# Editing a minibinder against a Fonsecaea EthD domain-containing protein

The target, an EthD domain-containing protein from Fonsecaea: MVYRVINLVYRSPNMTPEQFRHHYETVHAPLAVECTDPRNAPLSYTRRYVVDTGARPRGIAAPDFDCIAELTFRDEATWLRYLEGLTTGENGKRIAEDSLIFQRAAEAKLSAMELEETTVLSAETS

The starting minibinder, 74 residues long: GSNMEIEVDLNEDGDPTYRVTVETKSGEEYVIFHVQESVLDIPYTISDVEDEDTLEELEEKAEEAINAIYSLVV

Predicted complex (target, then binder):
Amino acid sequence: MVYRVINLVYRSPNMTPEQFRHHYETVHAPLAVECTDPRNAPLSYTRRYVVDTGARPRGIAAPDFDCIAELTFRDEATWLRYLEGLTTGENGKRIAEDSLIFQRAAEAKLSAMELEETTVLSAETS
Amino acid sequence: GSNMEIEVDLNEDGDPTYRVTVETKSGEEYVIFHVQESVLDIPYTISDVEDEDTLEELEEKAEEAINAIYSLVV
């Protein structure tokens, strides 16, 4: 069992999708790692960017977000220490200022949960 | 929720203060300040507001702002 944090991220109106992805990957995510005490680091920190190719079946809605950010922690306590560390002191200011450059934080949809995950490993019919 | 703007600065103790500017349904602007004390207790203050319906709206926005503030670190 792991603790999962998911954020639906909306890009700043001042950025194209390409600028948003570049900033997130080369500035913000490395800054979050730099500002995080290694003992509180997530097991994984993944960004999944929406790419619109126009090939979506009729009746299936396009997402309104630009990115799914997913952090996986060993437990809730580690997530809470991560969160406290990045909302405290100079690091808290640094990460917030950077975040406000590239995303619309007021629109973000952050959720956190304990998670049990299962996978189909051998089925070709699936 | 797009009627909310967030700014960050450090207070005298060196802790982040999040300045949240909110436009109410009536079109008036108010400022709410959030100061991180712990991840389980994020106090905020709201500027002088005499109207109870307006204050209730601002308190709702203040709670919404906590999610936005925390999203800044991911």

The binder's helix ends among the target's helices and strands, near hydrophobic Leu71, Trp79, Leu83 and Leu86, while its own strands lie along target residues Thr87 to Glu97. All structures and binding changes here come from computation, not from experiment.

Each round edits the reference, the best design so far. Edited residues always belong to the binder, and the residues they touch to the target.

1. Problem: Val8 touches Lys93, Ala96 and Glu97, and Val73 touches Tyr82, Leu83 and Leu86. What follows from Gly1 to Trp, Val8 to Tyr, Gly14 to Glu and Val73 to Trp? Solution: Predicted binding is much weaker. Trp73 reaches Thr87 and Ile95 but loses a backbone hydrogen bond to Tyr82, and binder Pro16 loses most of its packing. The added bulk may shift the binder.

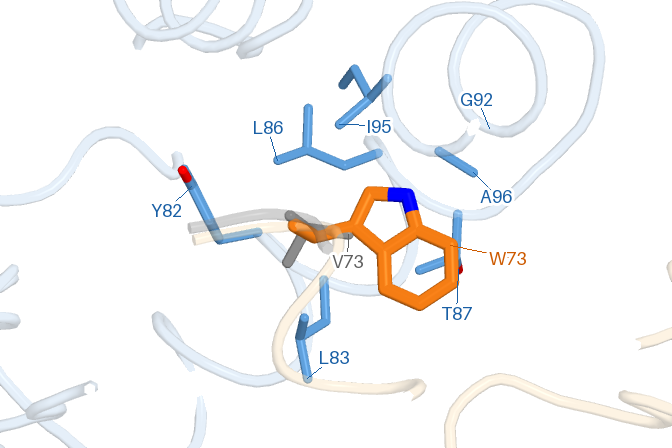
Val73 to Trp near target Tyr82, Leu86 and Ile95, with the old side chain gray, the new orange and the target blue. In every panel, a dashed line is a polar contact in that particular model; some don't hold up in repeat predictions, and the text doesn't count them.

2. Problem: Leu10 meets Lys93, Val39 meets Leu83, and Val74 meets Asn7, Leu71 and Trp79. What about Leu10 to Met, Gln36 to Met, Val39 to Pro and Val74 to Phe? Solution: Predicted affinity is essentially unchanged, so the reference stays. Met10 adds Gly89 and Glu90, and Phe74 trades Trp79 for Val5 and Leu110. Lost hydrogen bonds to target Gln103 and Tyr82 may offset the new packing.

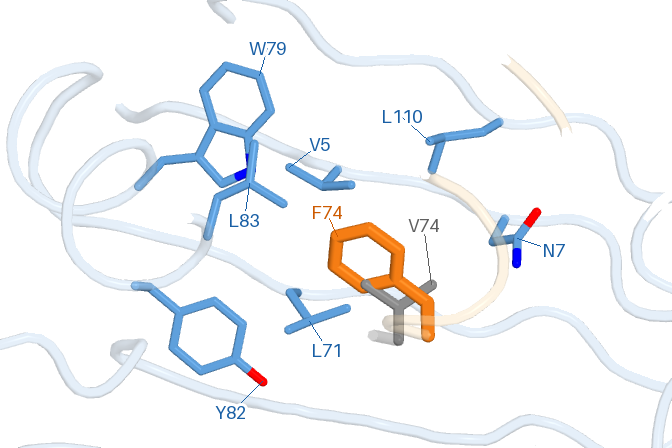
Val74 to Phe near target Val5, Trp79 and Leu110.

3. Problem: Ile6 grazes Leu100, Tyr70 rests on Leu83, and Ser71 has a backbone hydrogen bond with Gln103. How do Ile6 to Trp, Tyr70 to Phe and Ser71 to Asp fare? Solution: Predicted affinity is far lower. No reliable bound structure emerges, so contacts cannot explain why.

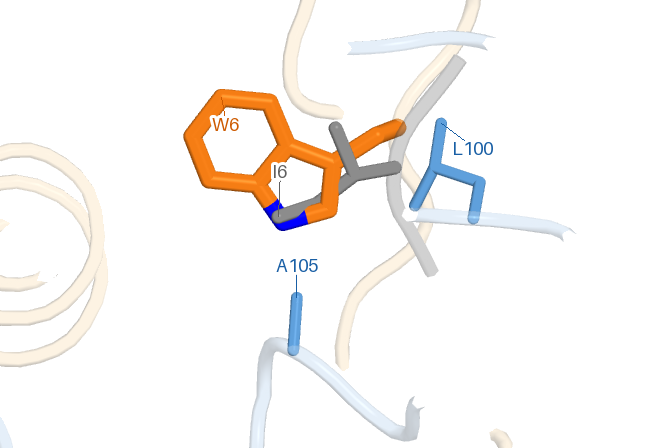
Ile6 to Trp, overlaid on the reference pose, near target Leu100 and Ala105.

4. Problem: Val8 lies against Glu97, while Val39 and Val73 share Leu83. What comes of Glu7 to His, Val8 to Asp, Val39 to Ile and Val73 to Thr? Solution: They are predicted to destabilize the complex greatly. Asp8 puts a negative charge beside Glu97, a likely repulsion, and binder Val74 loses its hydrogen bond to Tyr45.

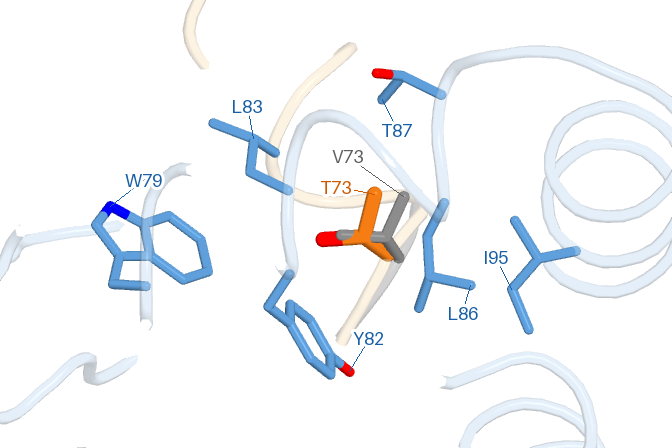
Val73 to Thr near target Tyr82, Leu83 and Leu86.

5. Problem: Asp15 skims Thr88 and Gly89, and Ser71 bonds to Gln103. What happens with Ser2 to Tyr, Asp15 to Asn and Ser71 to Gln? Solution: Much weaker binding is predicted. Gln71 exchanges that bond for contact with Asn7 and Ala108, perhaps a poor trade. Neither Tyr2 nor Asn15 settles against the target.

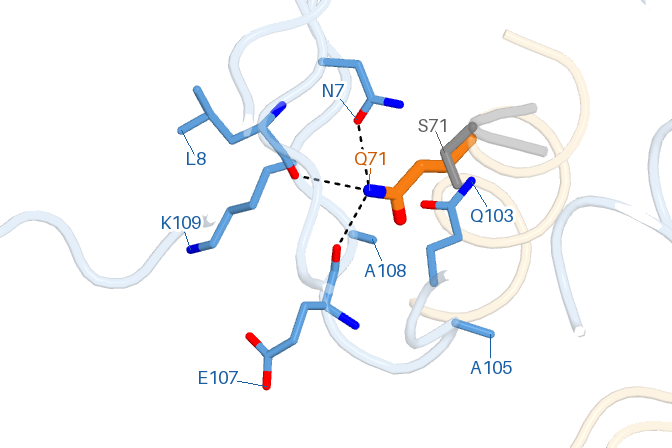
Ser71 to Gln near target Asn7, Gln103 and Ala108.

6. Problem: At the helix end, Leu72 covers Ala96, Ser99 and Leu100, and Val73 covers Tyr82, Leu83 and Leu86. What do Gln36 to Ser, Leu72 to Arg and Val73 to Ala do? Solution: Predicted affinity is sharply lower. Arg72 loses Leu100, and Ala73 packs only against Leu86. New hydrogen bonds apparently cannot replace the hydrophobic contact.

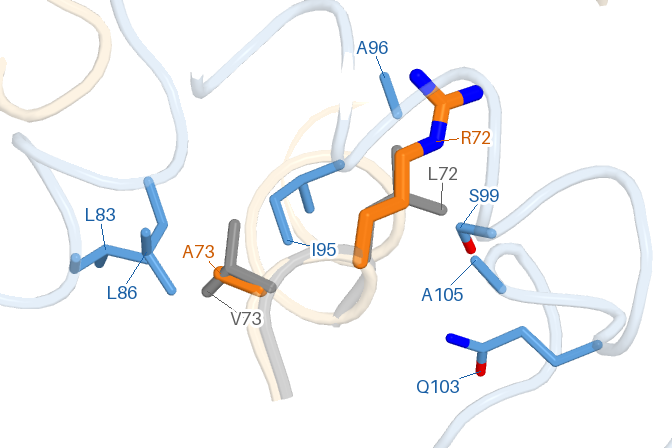
Leu72 to Arg and Val73 to Ala near target Leu86, Ala96 and Ser99.

7. Problem: Asp9 brushes Lys93, Asn67 bonds to Leu110's backbone, and Leu72 reaches Leu100. What about Asp9 to Phe, Asn67 to His and Leu72 to Val? Solution: Predicted binding is far weaker. His67 adds a bond to Ala108, but the shorter Val72 misses Leu100 and binder Val74 leaves Trp79. Lost packing may again dominate.

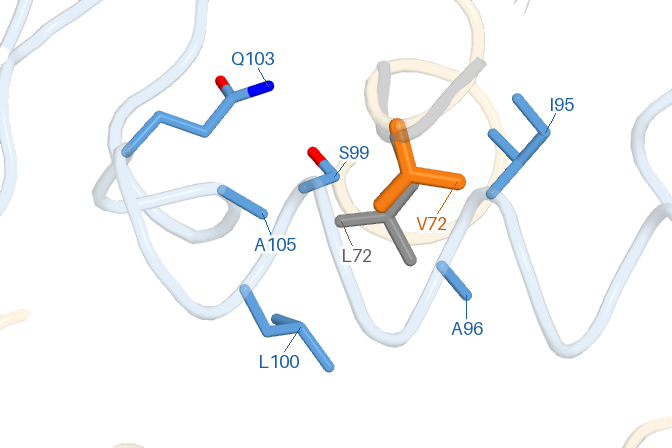
Leu72 to Val near target Ala96, Ser99 and Leu100.

8. Problem: Val39 and Tyr70 both touch Leu83, while Tyr18 only skirts the target. How do Gly1 to Ile, Tyr18 to Trp, Val39 to Ile and Tyr70 to Gln fare? Solution: The set is predicted to destabilize the complex severely. Ile39 leaves Leu83, and Gln70 keeps it but lacks an aromatic ring, probably covering this leucine less well.

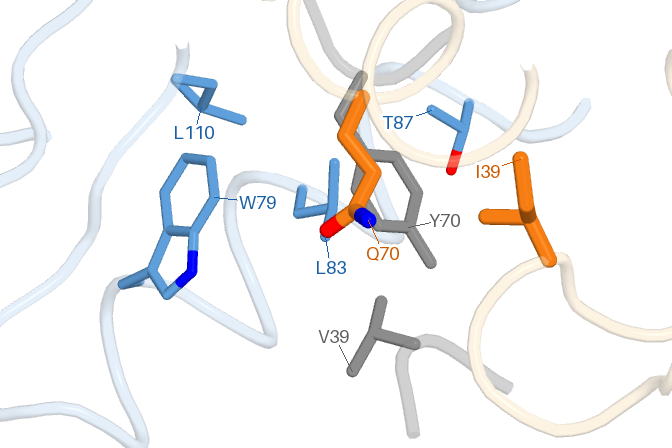
Val39 to Ile and Tyr70 to Gln near target Leu83 and Thr87, with the old binder overlaid on the new pose.

9. Problem: Pro16 sits against Thr87, Thr88, Gly89 and Gly92, and Asn67 bonds to Leu110. What follows from Pro16 to Asn, Asn67 to Asp and Ala68 to Ile? Solution: Much lower affinity is predicted. Ile68 engages Ala105 and Ala106, but Asn16 disengages and Asp67 loses the bond, likely loosening two separate anchors.

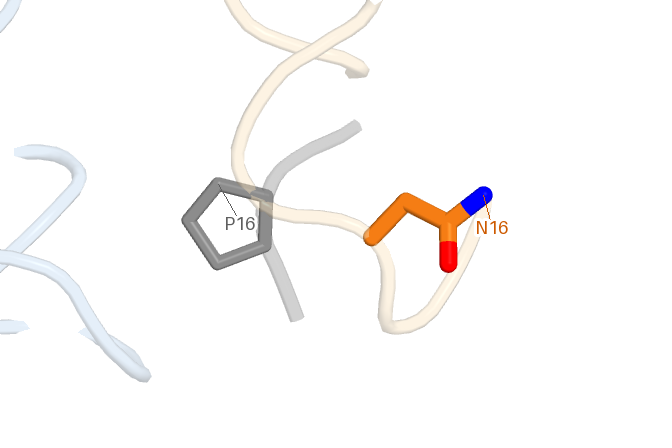
Pro16 to Asn, with the old binder overlaid on the new pose and no target residue near enough to draw.

10. Problem: Leu10 touches Lys93, Pro16 the loop around Thr88, and Val74 the pocket by Leu71. What comes of Gly1 to Ser, Leu10 to Met, Pro16 to Val and Val74 to Phe? Solution: Predicted binding is stronger, and this becomes the reference. Met10 spans Gly89, Glu90 and Lys93, Val16 meets Thr88, Gly92 and Lys93, and Phe74 trades Trp79 for Val5, Leu83 and Leu110. Broader nonpolar packing may help, although Met10 and Phe74 brought no net gain alongside different edits in round 2.

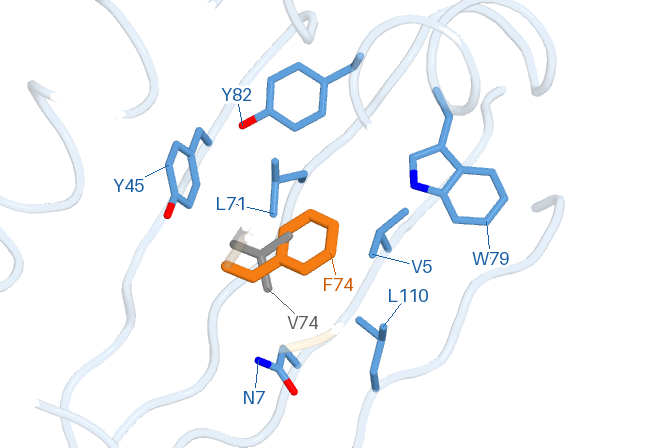
Val74 to Phe near target Val5, Tyr45, Leu71 and Leu110.

11. Problem: Met4 touches Ala106, Val16 lies by Gly92, and Val73 meets Leu83 and Leu86. What do Met4 to Leu, Asp9 to Met, Val16 to Gln and Val73 to Ile do? Solution: Predicted affinity is far lower. The binder's placement is too uncertain to suggest a cause.

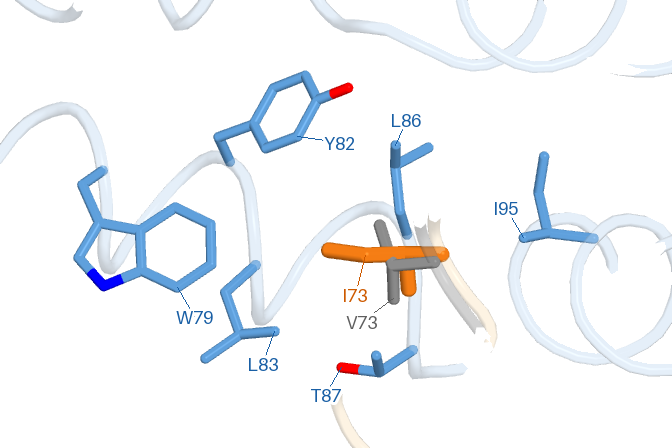
Val73 to Ile near target Tyr82, Leu83 and Leu86.

12. Problem: Leu40 grazes Leu80, Leu72 touches Leu100, and Phe74 sits among Val5, Leu71 and Leu110. What about Leu40 to Arg, Leu72 to Glu and Phe74 to Glu? Solution: Predicted binding is much weaker, with no dependable pose. Burying negative charges among hydrophobic residues is plausibly costly.

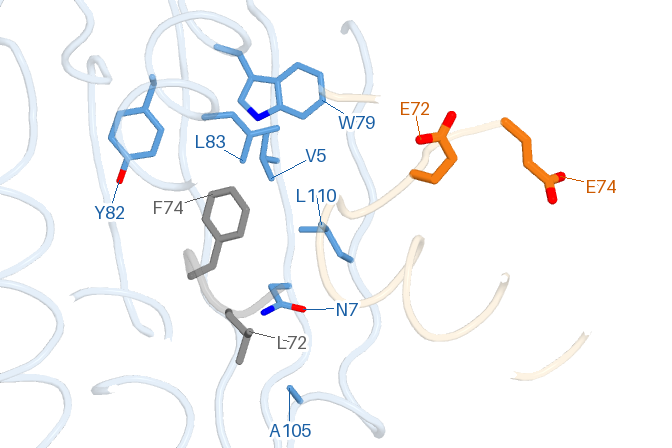
Phe74 to Glu and Leu72 to Glu, overlaid on the reference pose, near target Val5, Ala105 and Leu110.

13. Problem: Binder Thr24, Glu37 and Thr54 make no lasting target contact. What happens with Thr24 to Val, Glu37 to Lys and Thr54 to Ile? Solution: They are predicted to destabilize the complex greatly. Lys37 only brushes Glu84 and Thr88, and the small contact shifts elsewhere do not explain the loss.

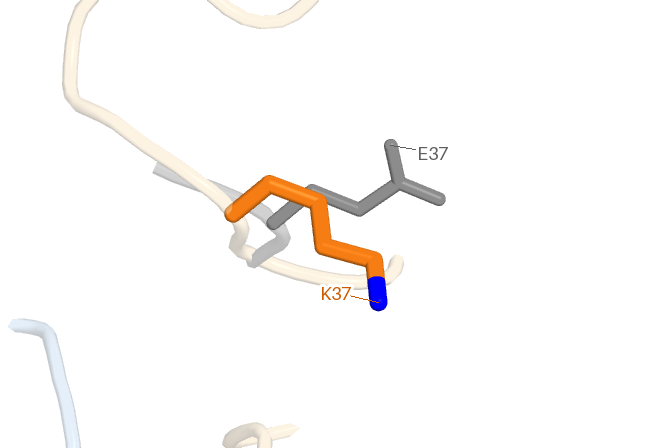
Glu37 to Lys, with no target residue near enough to draw.

14. Problem: In a binder loop, Val39 touches Leu83 and Glu84, while Ser26 and His34 have no steady partner. How do Ser26 to Thr, His34 to Phe and Val39 to Ala fare? Solution: Predicted affinity is higher, and all three enter the reference. Ala39 keeps both contacts and adds a backbone hydrogen bond with Glu84. Binder Tyr18, Leu40 and Tyr70 gain Ala96, Leu80 and Thr87, respectively. A smaller side chain may let the loop settle closer, though no edit is tested alone.

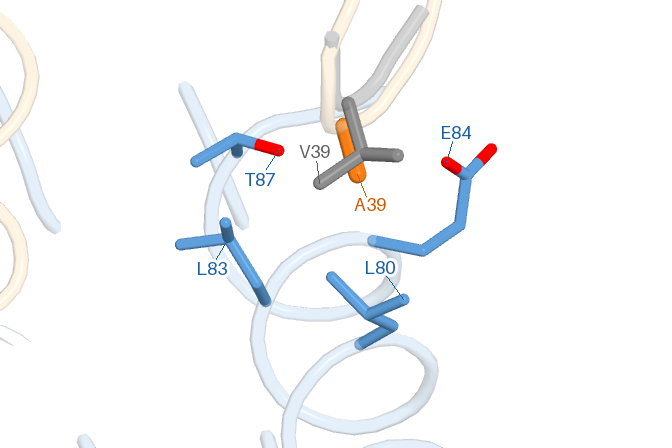
Val39 to Ala near target Leu80, Leu83 and Glu84.

15. Problem: Met4 rests on Ala106, Gly14 skims Gly89, and Tyr18 meets Ala96. What follows from Met4 to Phe, Gly14 to Ala and Tyr18 to Leu? Solution: Weaker binding is predicted. Phe4 finds no new partner, Leu18 loses contact and binder Phe74 leaves Trp79, so reduced packing may be responsible.

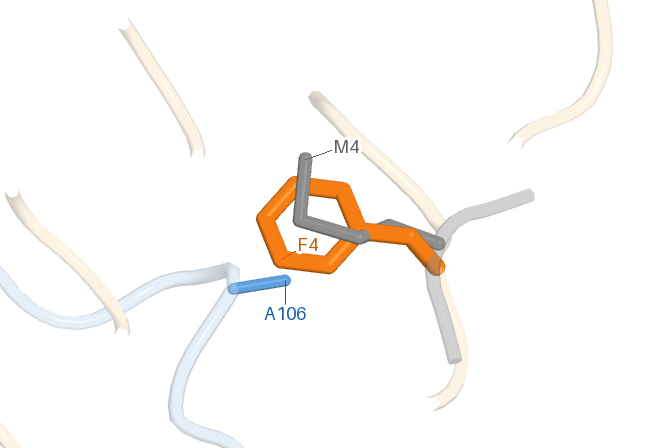
Met4 to Phe beside target Ala106.

16. Problem: Met4 touches Ala106, Leu40 touches Leu80, Tyr70 spans Leu83 and Thr87, and Leu72 covers the patch around Leu100. What about Met4 to Thr, Leu40 to Tyr, Tyr70 to Ile and Leu72 to Ser? Solution: Predicted affinity is much lower. Ser72 keeps only the backbone bond with Ser99, Thr4 disengages, and Tyr40 scarcely reaches Leu80. Lost hydrophobic contact is the likely cost.

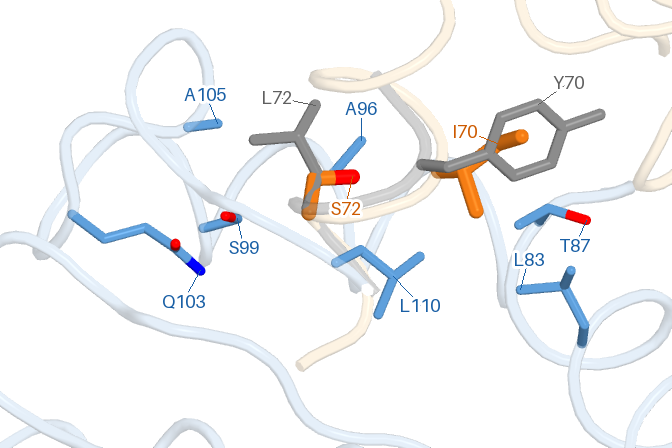
Leu72 to Ser and Tyr70 to Ile near target Leu83, Ala96 and Ser99.

17. Problem: Val16 meets Thr88, Gly92 and Lys93, Leu72 covers the Leu100 patch, and Val73 touches Leu86. What do Val16 to Leu, Leu72 to Ile and Val73 to Phe do? Solution: Predicted binding is weaker. Ile72 keeps the same partners and Phe73 gains several, but binder Ile6, Val8 and Met10 lose Leu100, Glu97 and Lys93, respectively. The extra bulk may push that strand away.

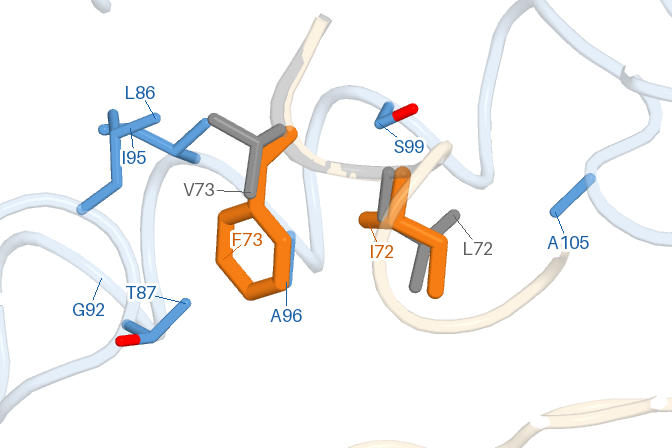
Leu72 to Ile and Val73 to Phe near target Leu86, Ile95 and Ala96.

The best design comes from round 14, with far stronger predicted binding than the start. It carries Gly1 to Ser, Leu10 to Met, Pro16 to Val, Ser26 to Thr, His34 to Phe, Val39 to Ala and Val74 to Phe.

Its sequence: SSNMEIEVDMNEDGDVTYRVTVETKTGEEYVIFFVQESALDIPYTISDVEDEDTLEELEEKAEEAINAIYSLVF

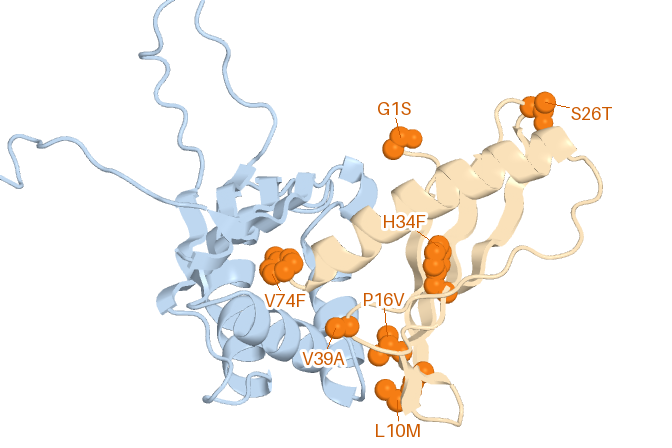
The final complex, with the target pale blue, the binder pale orange and side chains changed from the start as orange spheres.

The predictions favor a hydrophobic binder tip: Leu72 against Ala96 and Leu100, a compact Val73 against Leu86, and Phe74 among Val5, Leu71, Trp79 and Leu110, with backbone hydrogen bonds to Tyr24 and Tyr45. They also favor nonpolar Met4, Val8, Met10 and Val16 on the binder's strands, aromatic Tyr18 and Tyr70, a small Ala39 beside Glu84, and Asn67 bonding to the target's backbone.

Because edits came in groups, the warnings are inferences. The predictions disfavor an acid facing target Glu97, charged or shortened side chains at binder position 72, large rings at 73, and polar replacements at 16. Added contacts seem to count for little when they displace existing packing.